Engineer: The target is an RNA polymerase sigma-70 region 2 domain-containing protein from Rhizobium: MEQSHESVRENIVTNISRHRRLKAEIEELGPTFRSLAQALCKNPADAEDLVQELMAVTFANLDRFPDGMSLKSWMFENMYDSFRRKFDISK

The starting binder is a nanobody: EVQLVESGGGLVQPGGSLRLSCAASGFNPDVIEVIGWVRRAPGKGEELVAYIFVFSGITDYADSVKGRFTISADISKNTAYLQMNSLRVEDTAVYYCAKFVDVDEIVTDHWGQGTLVTVSS

Structure prediction before any mutation:
């Protein structure tokens, strides 16, 4: 009996496993990045906005996270980029 | 014992469009669910065409279809769609819908019967 689904199944299962692990790690890092946002922003409302933007950007690009980079470093880059976009004073 | 039901296949000329539908019995927001479209062309193995993480909206596509095909899900209708534009003869295949569900790190899969797409003059 030849079933041709095995390599497709393996591909999807691998992507599901990666997705699950990264979501859990991002959630574990939540307090760390909330603290960083509070240190970076002058008020709690701006810090919360930054954290929400960070999480949205990180989850939207989860499949592009480089395997050789630490998740914390990648999220810090995302936070810095989000901070510049939300709070750019170059007007 | 819930089945996936594909529809929307048929005969279409090159450059034409079709929309495939994959009706499921429901999506559970408490688990990771993925819908994928897989095709098998005559004399060829299976190709994963596109997939979507139903609740997060993350998608990916085979290079051969990027820019021409769009996968989506309508959670309220328990249905996933594959919009196929700018169809080519080489897109001729049986298209299967597959649903993958991850519960507590155990992934189960369920496959439809397939729907034939023929791209020809």
């Amino acid at each position: 009996m030849e079933q041709s689904h095995e390599s497709v199944r393996e591909n999807i299962v691998t992507n599901i496993s990666r997705h699950r692990r990264l979501k859990a790690e991002i959630e574990e890092l939540g307090p760390t990045f909330r603290s960083l946002a509070q240190a970076l922003c002058k008020n709690p409302a701006d810090a919360e906005d930054l954290v929400q933007e960070l999480m949205a950007v990180t989850f939207a690009n989860l499949d592009r996270f480089p395997d050789g980079m630490s998740l914390k470093s990648w999220m810090f880059e995302n936070m810095y980029d989000s901070f510049r976009r939300k709070f750019d004073i170059s007007k | 014992e819930v089945q996936l039901v594909e529809s929307g296949g048929g005969l279409v000329q090159p450059g034409g469009s079709l929309r495939l539908s994959c009706a499921a019995s429901g999506f559970n927001p408490d688990v990771i669910e993925v819908i994928g479209w897989v095709r098998r062309a005559p004399g060829k193995g299976e190709e994963l065409v596109a997939y979507i993480f139903v609740f997060s909206g993350i998608t990916d596509y085979a290079d051969s279809v990027k820019g021409r095909f769009t996968i989506s899900a309508d959670i309220s209708k328990n249905t996933a769609y594959l919009q196929m534009n700018s169809l080519r003869v080489e897109d001729t295949a049986v298209y299967y819908c597959a649903k993958f569900v991850d519960v507590d790190e155990i992934v189960t899969d369920h496959w439809g019967q397939g729907t034939l797409v023929t791209v020809s003059s």

Where do they meet?

Analyst: Mainly along the target's helical stretch from V8 to R20, where hydrophobic I12, V13 and I16 lie between charged R9 and R20. All three binder CDRs and some framework residues take part, and CDR2 also reaches target loop residues L62 and D63. Numbering is sequential along each chain, not an antibody scheme. Every structure and binding change here is computed, with no measurement to confirm it. Each step edits the parent sequence, the best design so far, and only improvements carry forward.

Engineer: Can you tell me whether I32→E/F100→Y improves affinity?

Analyst: No, predicted affinity drops. In CDR1, I32 rests against target I16, H19 and R20, whereas glutamate only grazes H19. In CDR3, Y100 keeps phenylalanine's contacts with target R9 and I12, so lost hydrophobic packing at 32 is the likelier cause.

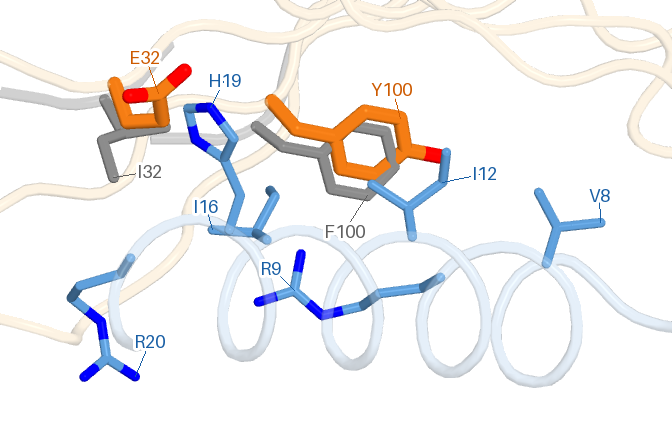
F100→Y and I32→E, old side chains gray and new ones orange, with target residues including I12, I16 and H19 in blue. Only one of the repeated predictions is pictured each time, with dashes for its possible hydrogen bonds; some don't hold up in repeat predictions, and the text doesn't count them.

Engineer: Is binding better after S56→K/V107→I, or not?

Analyst: It's predicted to be much worse, with no reliable pose. In the parent sequence, CDR2's S56 brushes target H19, while CDR3's V107 fits against target V13 and I16 and makes a backbone hydrogen bond to R9. Isoleucine may crowd that fit.

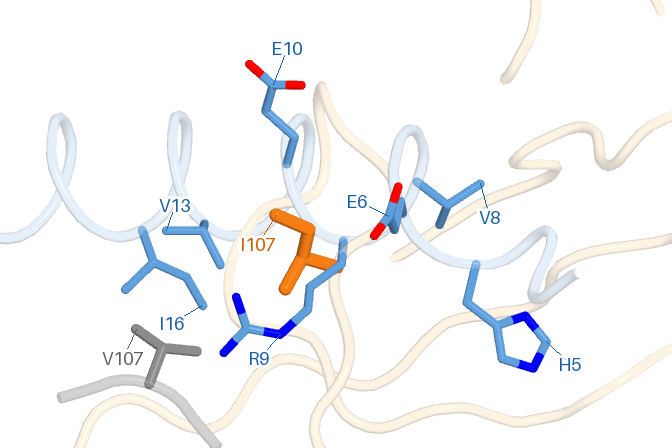
V107→I laid onto the earlier design's pose, near target R9, V13 and I16.

Engineer: Does Y51→L/D102→Q/T108→D strengthen binding?

Analyst: No, modelled binding gets far weaker, and the binder's placement is uncertain. T108 has no steady contact to lose, but the edits remove Y51's ring from target I12 and N15, and the charge behind D102's salt bridge to target R20. Either could matter.

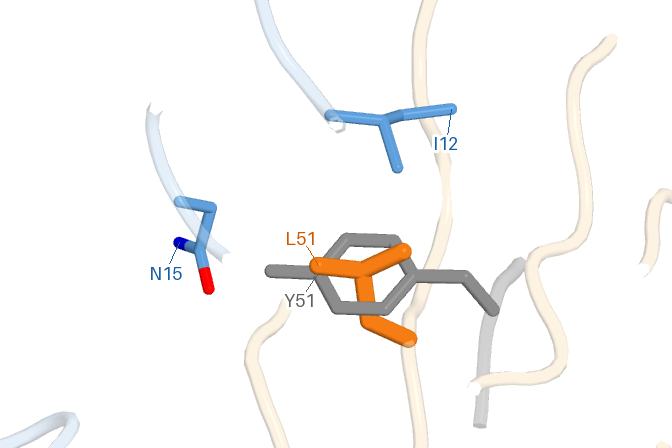
Y51→L beside target I12 and N15.

Engineer: Characterise the outcome of I58→T/E105→D/D109→E.

Analyst: Essentially unchanged predicted binding, so the parent sequence stays. Binder position 58 trades packing against target L62 and D63 for contact with H19 and a hydrogen bond to F59's backbone. D105 forms a salt bridge with target R20, and E109 keeps the one with R9. Gains and losses may cancel.

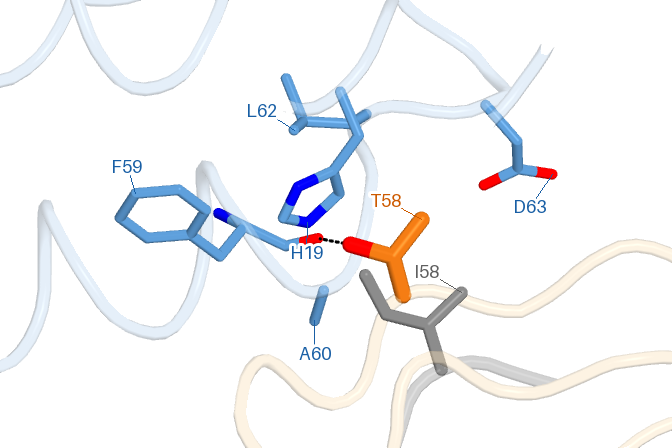
I58→T among target H19, F59, L62 and D63.

Engineer: True or false: S56→F/E105→G/D109→E changes binding very little.

Analyst: False; computed binding deteriorates. Glycine removes the side chain lying against target R20, and phenylalanine adds bulk near target H19. Without a dependable pose, neither explanation is firm.

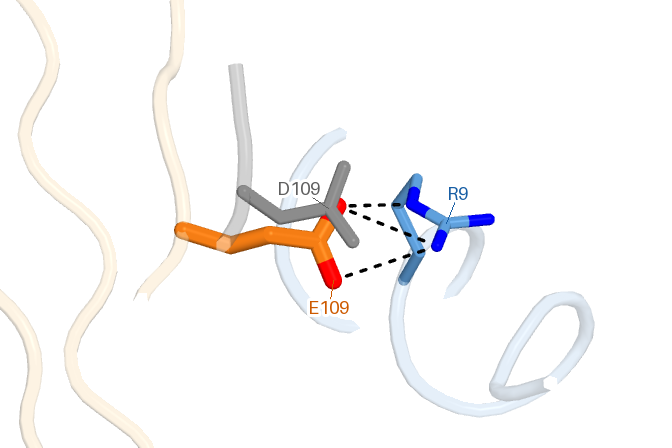
D109→E beside target R9.

Engineer: Say whether F53→Y/I58→V/D109→E raises binding.

Analyst: It doesn't; it lowers it in the prediction. CDR2's Y53 keeps its packing and adds hydrogen bonds to target N15, but V58 meets target A60 instead of L62 and D63. Binder I32 and V34 also lose contact with target I16 and I12, respectively. The new hydrogen bonds apparently don't repay the lost packing.

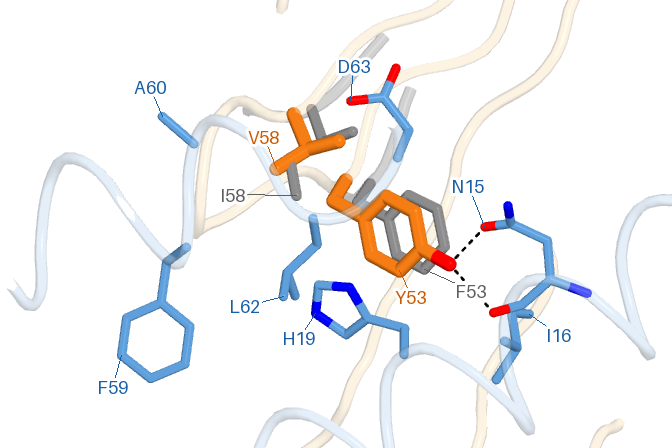
F53→Y and I58→V with target N15, H19, A60 and L62.

Engineer: Would Y51→Q/V107→W improve affinity?

Analyst: No, expected affinity drops sharply, and no clear pose emerges. Tryptophan may be too large for valine's place against target V13 and I16, while glutamine gives up the aromatic surface facing target I12.

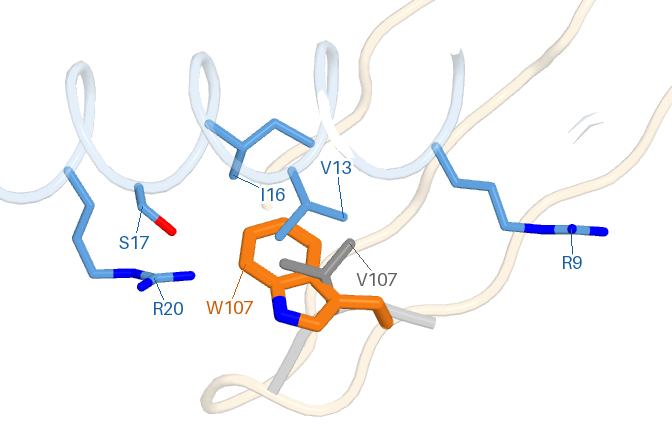
V107→W near target R9, V13 and I16.

Engineer: Is binding better after Y51→F/F100→E?

Analyst: No, it's predicted to be far worse. Binder position 51 loses only a hydroxyl, but 100 puts a charge where a ring covered target I12. Burying a carboxylate is plausibly costly, even near target R9, though there is no trustworthy pose to check.

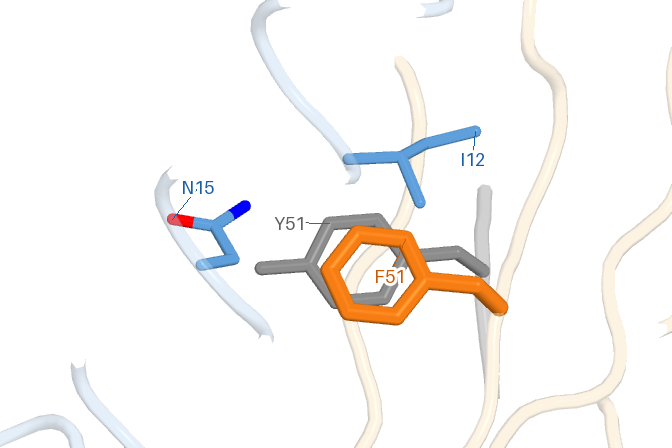
Y51→F beside target I12 and N15.

Engineer: Does S56→F/V107→I strengthen binding?

Analyst: No, computed binding gets much weaker, and the new contacts are unresolved. Both edits add bulk, near target H19 and V13 respectively. Each appears in an earlier losing step, but never alone, so blame can't be assigned.

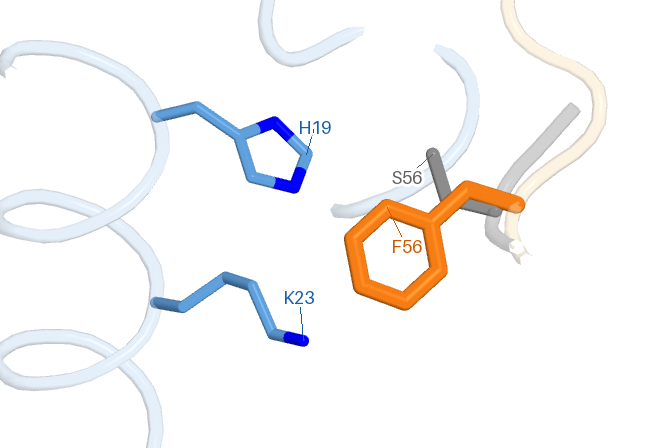
S56→F laid onto the earlier design's pose, near target H19 and K23.

Engineer: How would you characterise F53→L/E105→Q?

Analyst: Severely impaired predicted binding, with no settled pose. Binder F53 spans target N15, I16 and H19, which leucine may cover less well than a flat ring. Glutamine also removes a negative charge beside target R20.

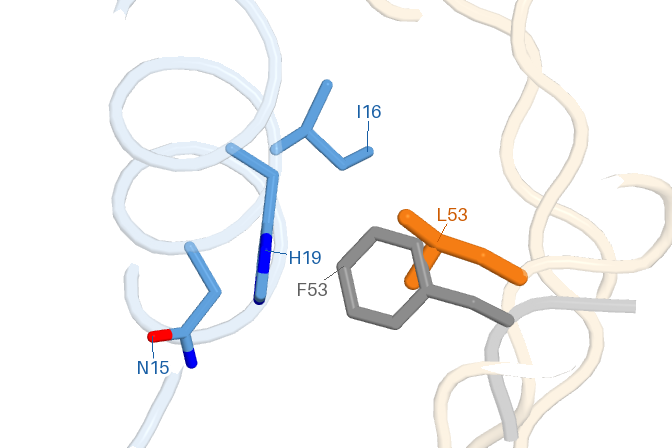
F53→L with target N15, I16 and H19.

Engineer: True or false: V34→F/Y51→I/F100→Y makes little difference.

Analyst: False; modelled binding deteriorates greatly. All three original side chains touch target I12, so reshaping them together may spoil the fit around it. The variant can't be placed reliably enough to tell.

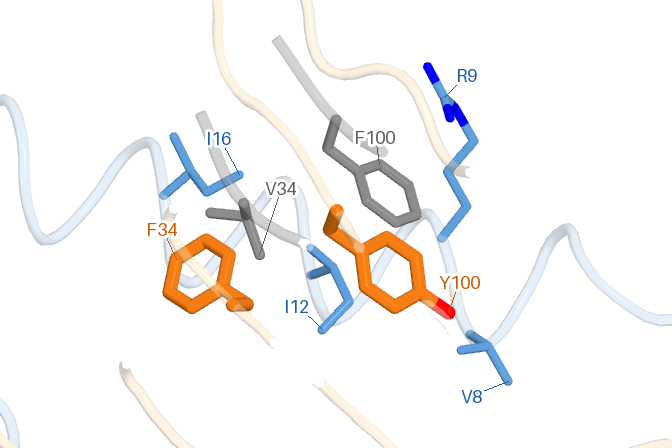
V34→F and F100→Y near target R9, I12 and I16.

Engineer: Say whether Y51→H/S56→N raises binding.

Analyst: It does in the prediction, and this becomes the parent sequence. H51 still touches target I12, though it no longer packs against N15. Where serine only skimmed target H19, N56 lies against target F59 and hydrogen-bonds to its backbone. Binder F55 and I58 also gain contacts with target F59 and A60, respectively, suggesting a better-seated CDR2.

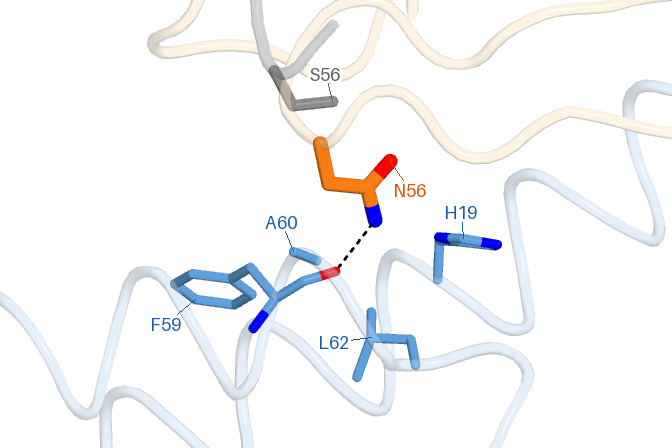
S56→N near target H19, F59 and A60.

Engineer: Can you tell me whether F53→N/N56→V improves affinity?

Analyst: No, predicted affinity falls steeply, leaving no convincing pose. Valine's side chain cannot hydrogen-bond to target F59, and asparagine at 53 lacks the ring that covered target I16 and H19. Both losses may contribute.

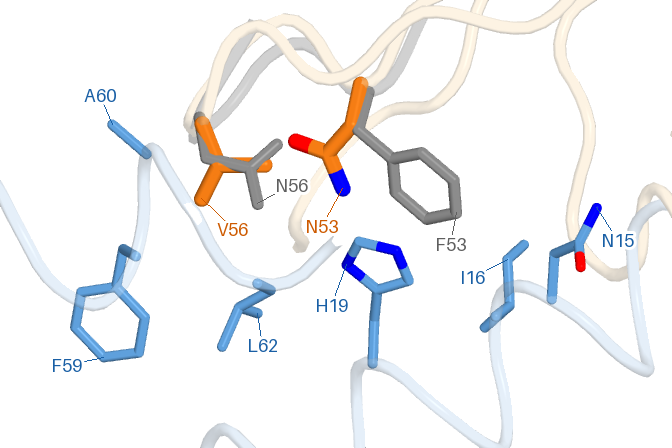
N56→V and F53→N laid onto the earlier design's pose, near target I16, H19 and F59.

Engineer: Is binding better after N56→L/T108→R/D109→Q, or not?

Analyst: It's computed to be much worse, and the geometry is uncertain. Leucine forfeits the hydrogen bond to target F59. Glutamine cannot keep D109's salt bridge to target R9, and the binder's new arginine may repel that same residue.

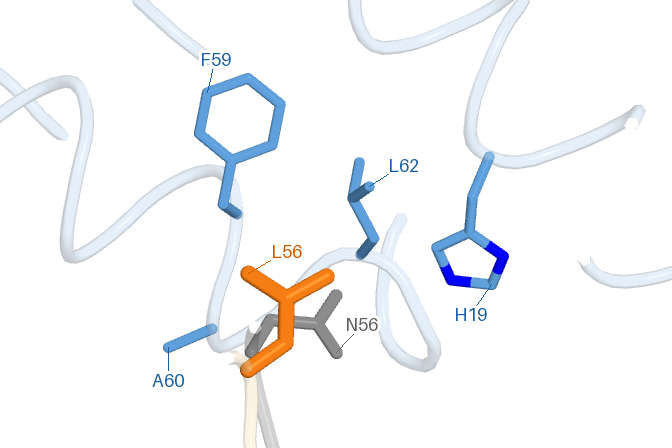
N56→L near target H19, F59 and A60.

Engineer: Does I58→T/D104→G strengthen binding?

Analyst: No, predicted binding gets weaker. I58 touches target H19, A60, L62 and D63, while threonine retains only A60. Binder position 104 makes little contact either way, but F55 loses target F59 and E105 loses target R20. Thinner packing seems the likely cost.

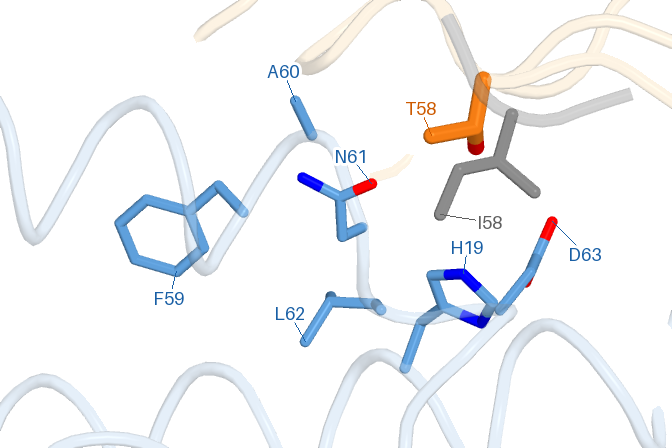
I58→T among target H19, A60, L62 and D63.

Engineer: Characterise the outcome of N56→E/I58→T.

Analyst: Improved predicted binding, so both edits enter the parent sequence. E56 gives up the hydrogen bond to target F59's backbone, but lies against H19 and F59 and forms a salt bridge with target K23. T58 now supplies that hydrogen bond and touches target L62. The two may be complementary, since threonine brings no net gain with its earlier partners.

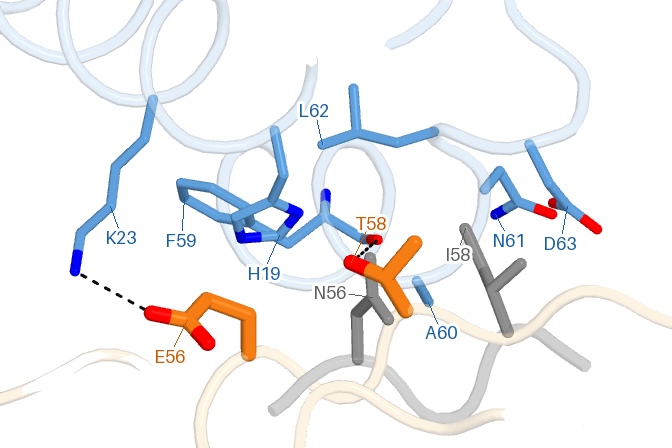
I58→T and N56→E with target H19, K23, F59 and L62.

Engineer: True or false: P29→S/V34→L/I106→T changes binding very little.

Analyst: False; modelled binding improves, and all three edits carry forward. In CDR1, V34 by now touches only target I16, while the longer leucine reaches I12 too. Binder E56 also gains a hydrogen bond to target H19. Positions 29 and 106 make no steady contact before or after, which points to leucine without isolating it.

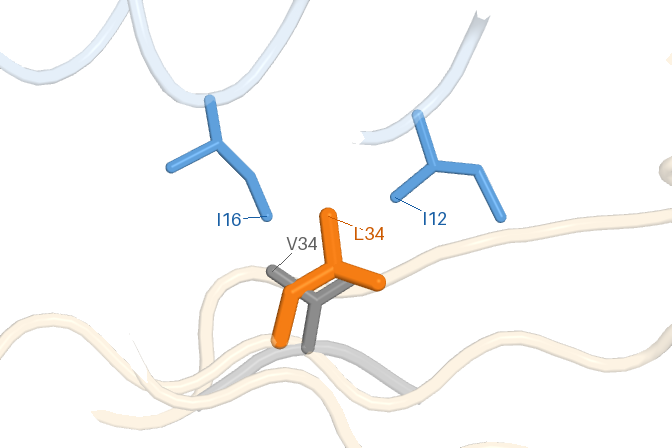
V34→L beside target I12 and I16.

Engineer: Say whether I32→V/E56→A/G57→V raises binding.

Analyst: It doesn't; it lowers predicted binding greatly. V32 loses isoleucine's packing against target H19, R20 and K23, and A56 loses the salt bridge to K23 and hydrogen bond to H19. V57 finds no lasting contact in return. Shortening two side chains on the same patch probably explains much of the drop.

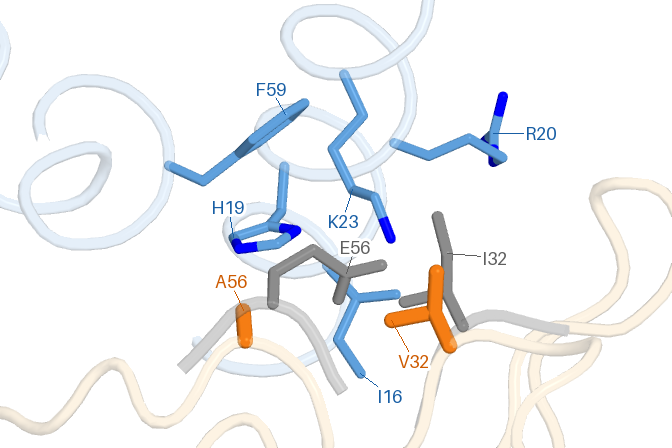
E56→A and I32→V near target H19, R20 and K23.

Engineer: Would E56→Y/E105→G/D109→E improve affinity?

Analyst: No, expected affinity drops sharply. Y56 preserves the packing but offers target K23 a hydrogen bond in place of a salt bridge. G105 hardly reaches target R20, and binder D60 loses its salt bridge to target R64. E109 still pairs with target R9, so the cost probably lies in those other changes.

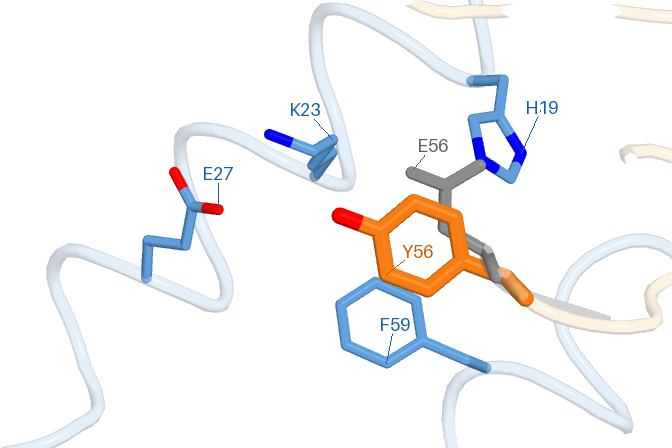
E56→Y near target H19, K23 and F59.

Engineer: Which design is best overall?

Analyst: The one carrying P29→S/V34→L/Y51→H/S56→E/I58→T/I106→T. It is predicted to bind far better than the start, with moderate confidence in its interface: EVQLVESGGGLVQPGGSLRLSCAASGFNSDVIELIGWVRRAPGKGEELVAHIFVFEGTTDYADSVKGRFTISADISKNTAYLQMNSLRVEDTAVYYCAKFVDVDETVTDHWGQGTLVTVSS

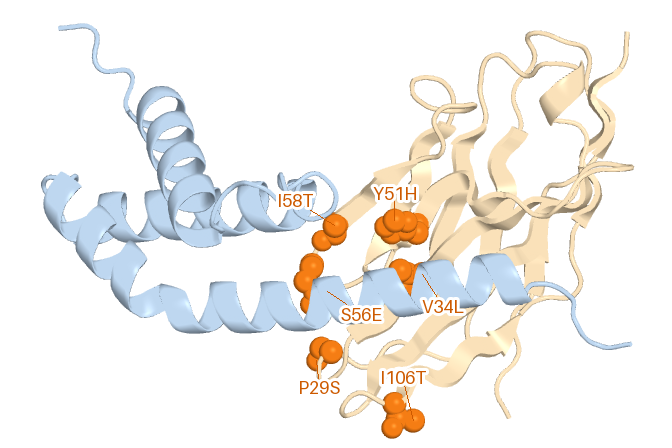
The whole final complex, target pale blue and binder pale orange, with side chains that differ from the start as orange spheres.

Engineer: What does this target want from a binder?

Analyst: The predictions favor hydrophobic cover along the target helix from I12 to H19, supplied by aliphatic I32, L34 and V107 and aromatic F53 and F100. Around that, they favor binder acids facing target bases: D109 with R9, D102 with R20, E56 with K23 and D60 with R64. Polar CDR2 residues add hydrogen bonds, H51 to target N15 and D63, and T58, when paired with E56, to target F59's backbone.

They disfavor shrinking binder I32, replacing F53 or F100, enlarging V107, and removing the acids at 56, 102, 105 or 109. Every step combines edits, so each single-position preference remains an inference.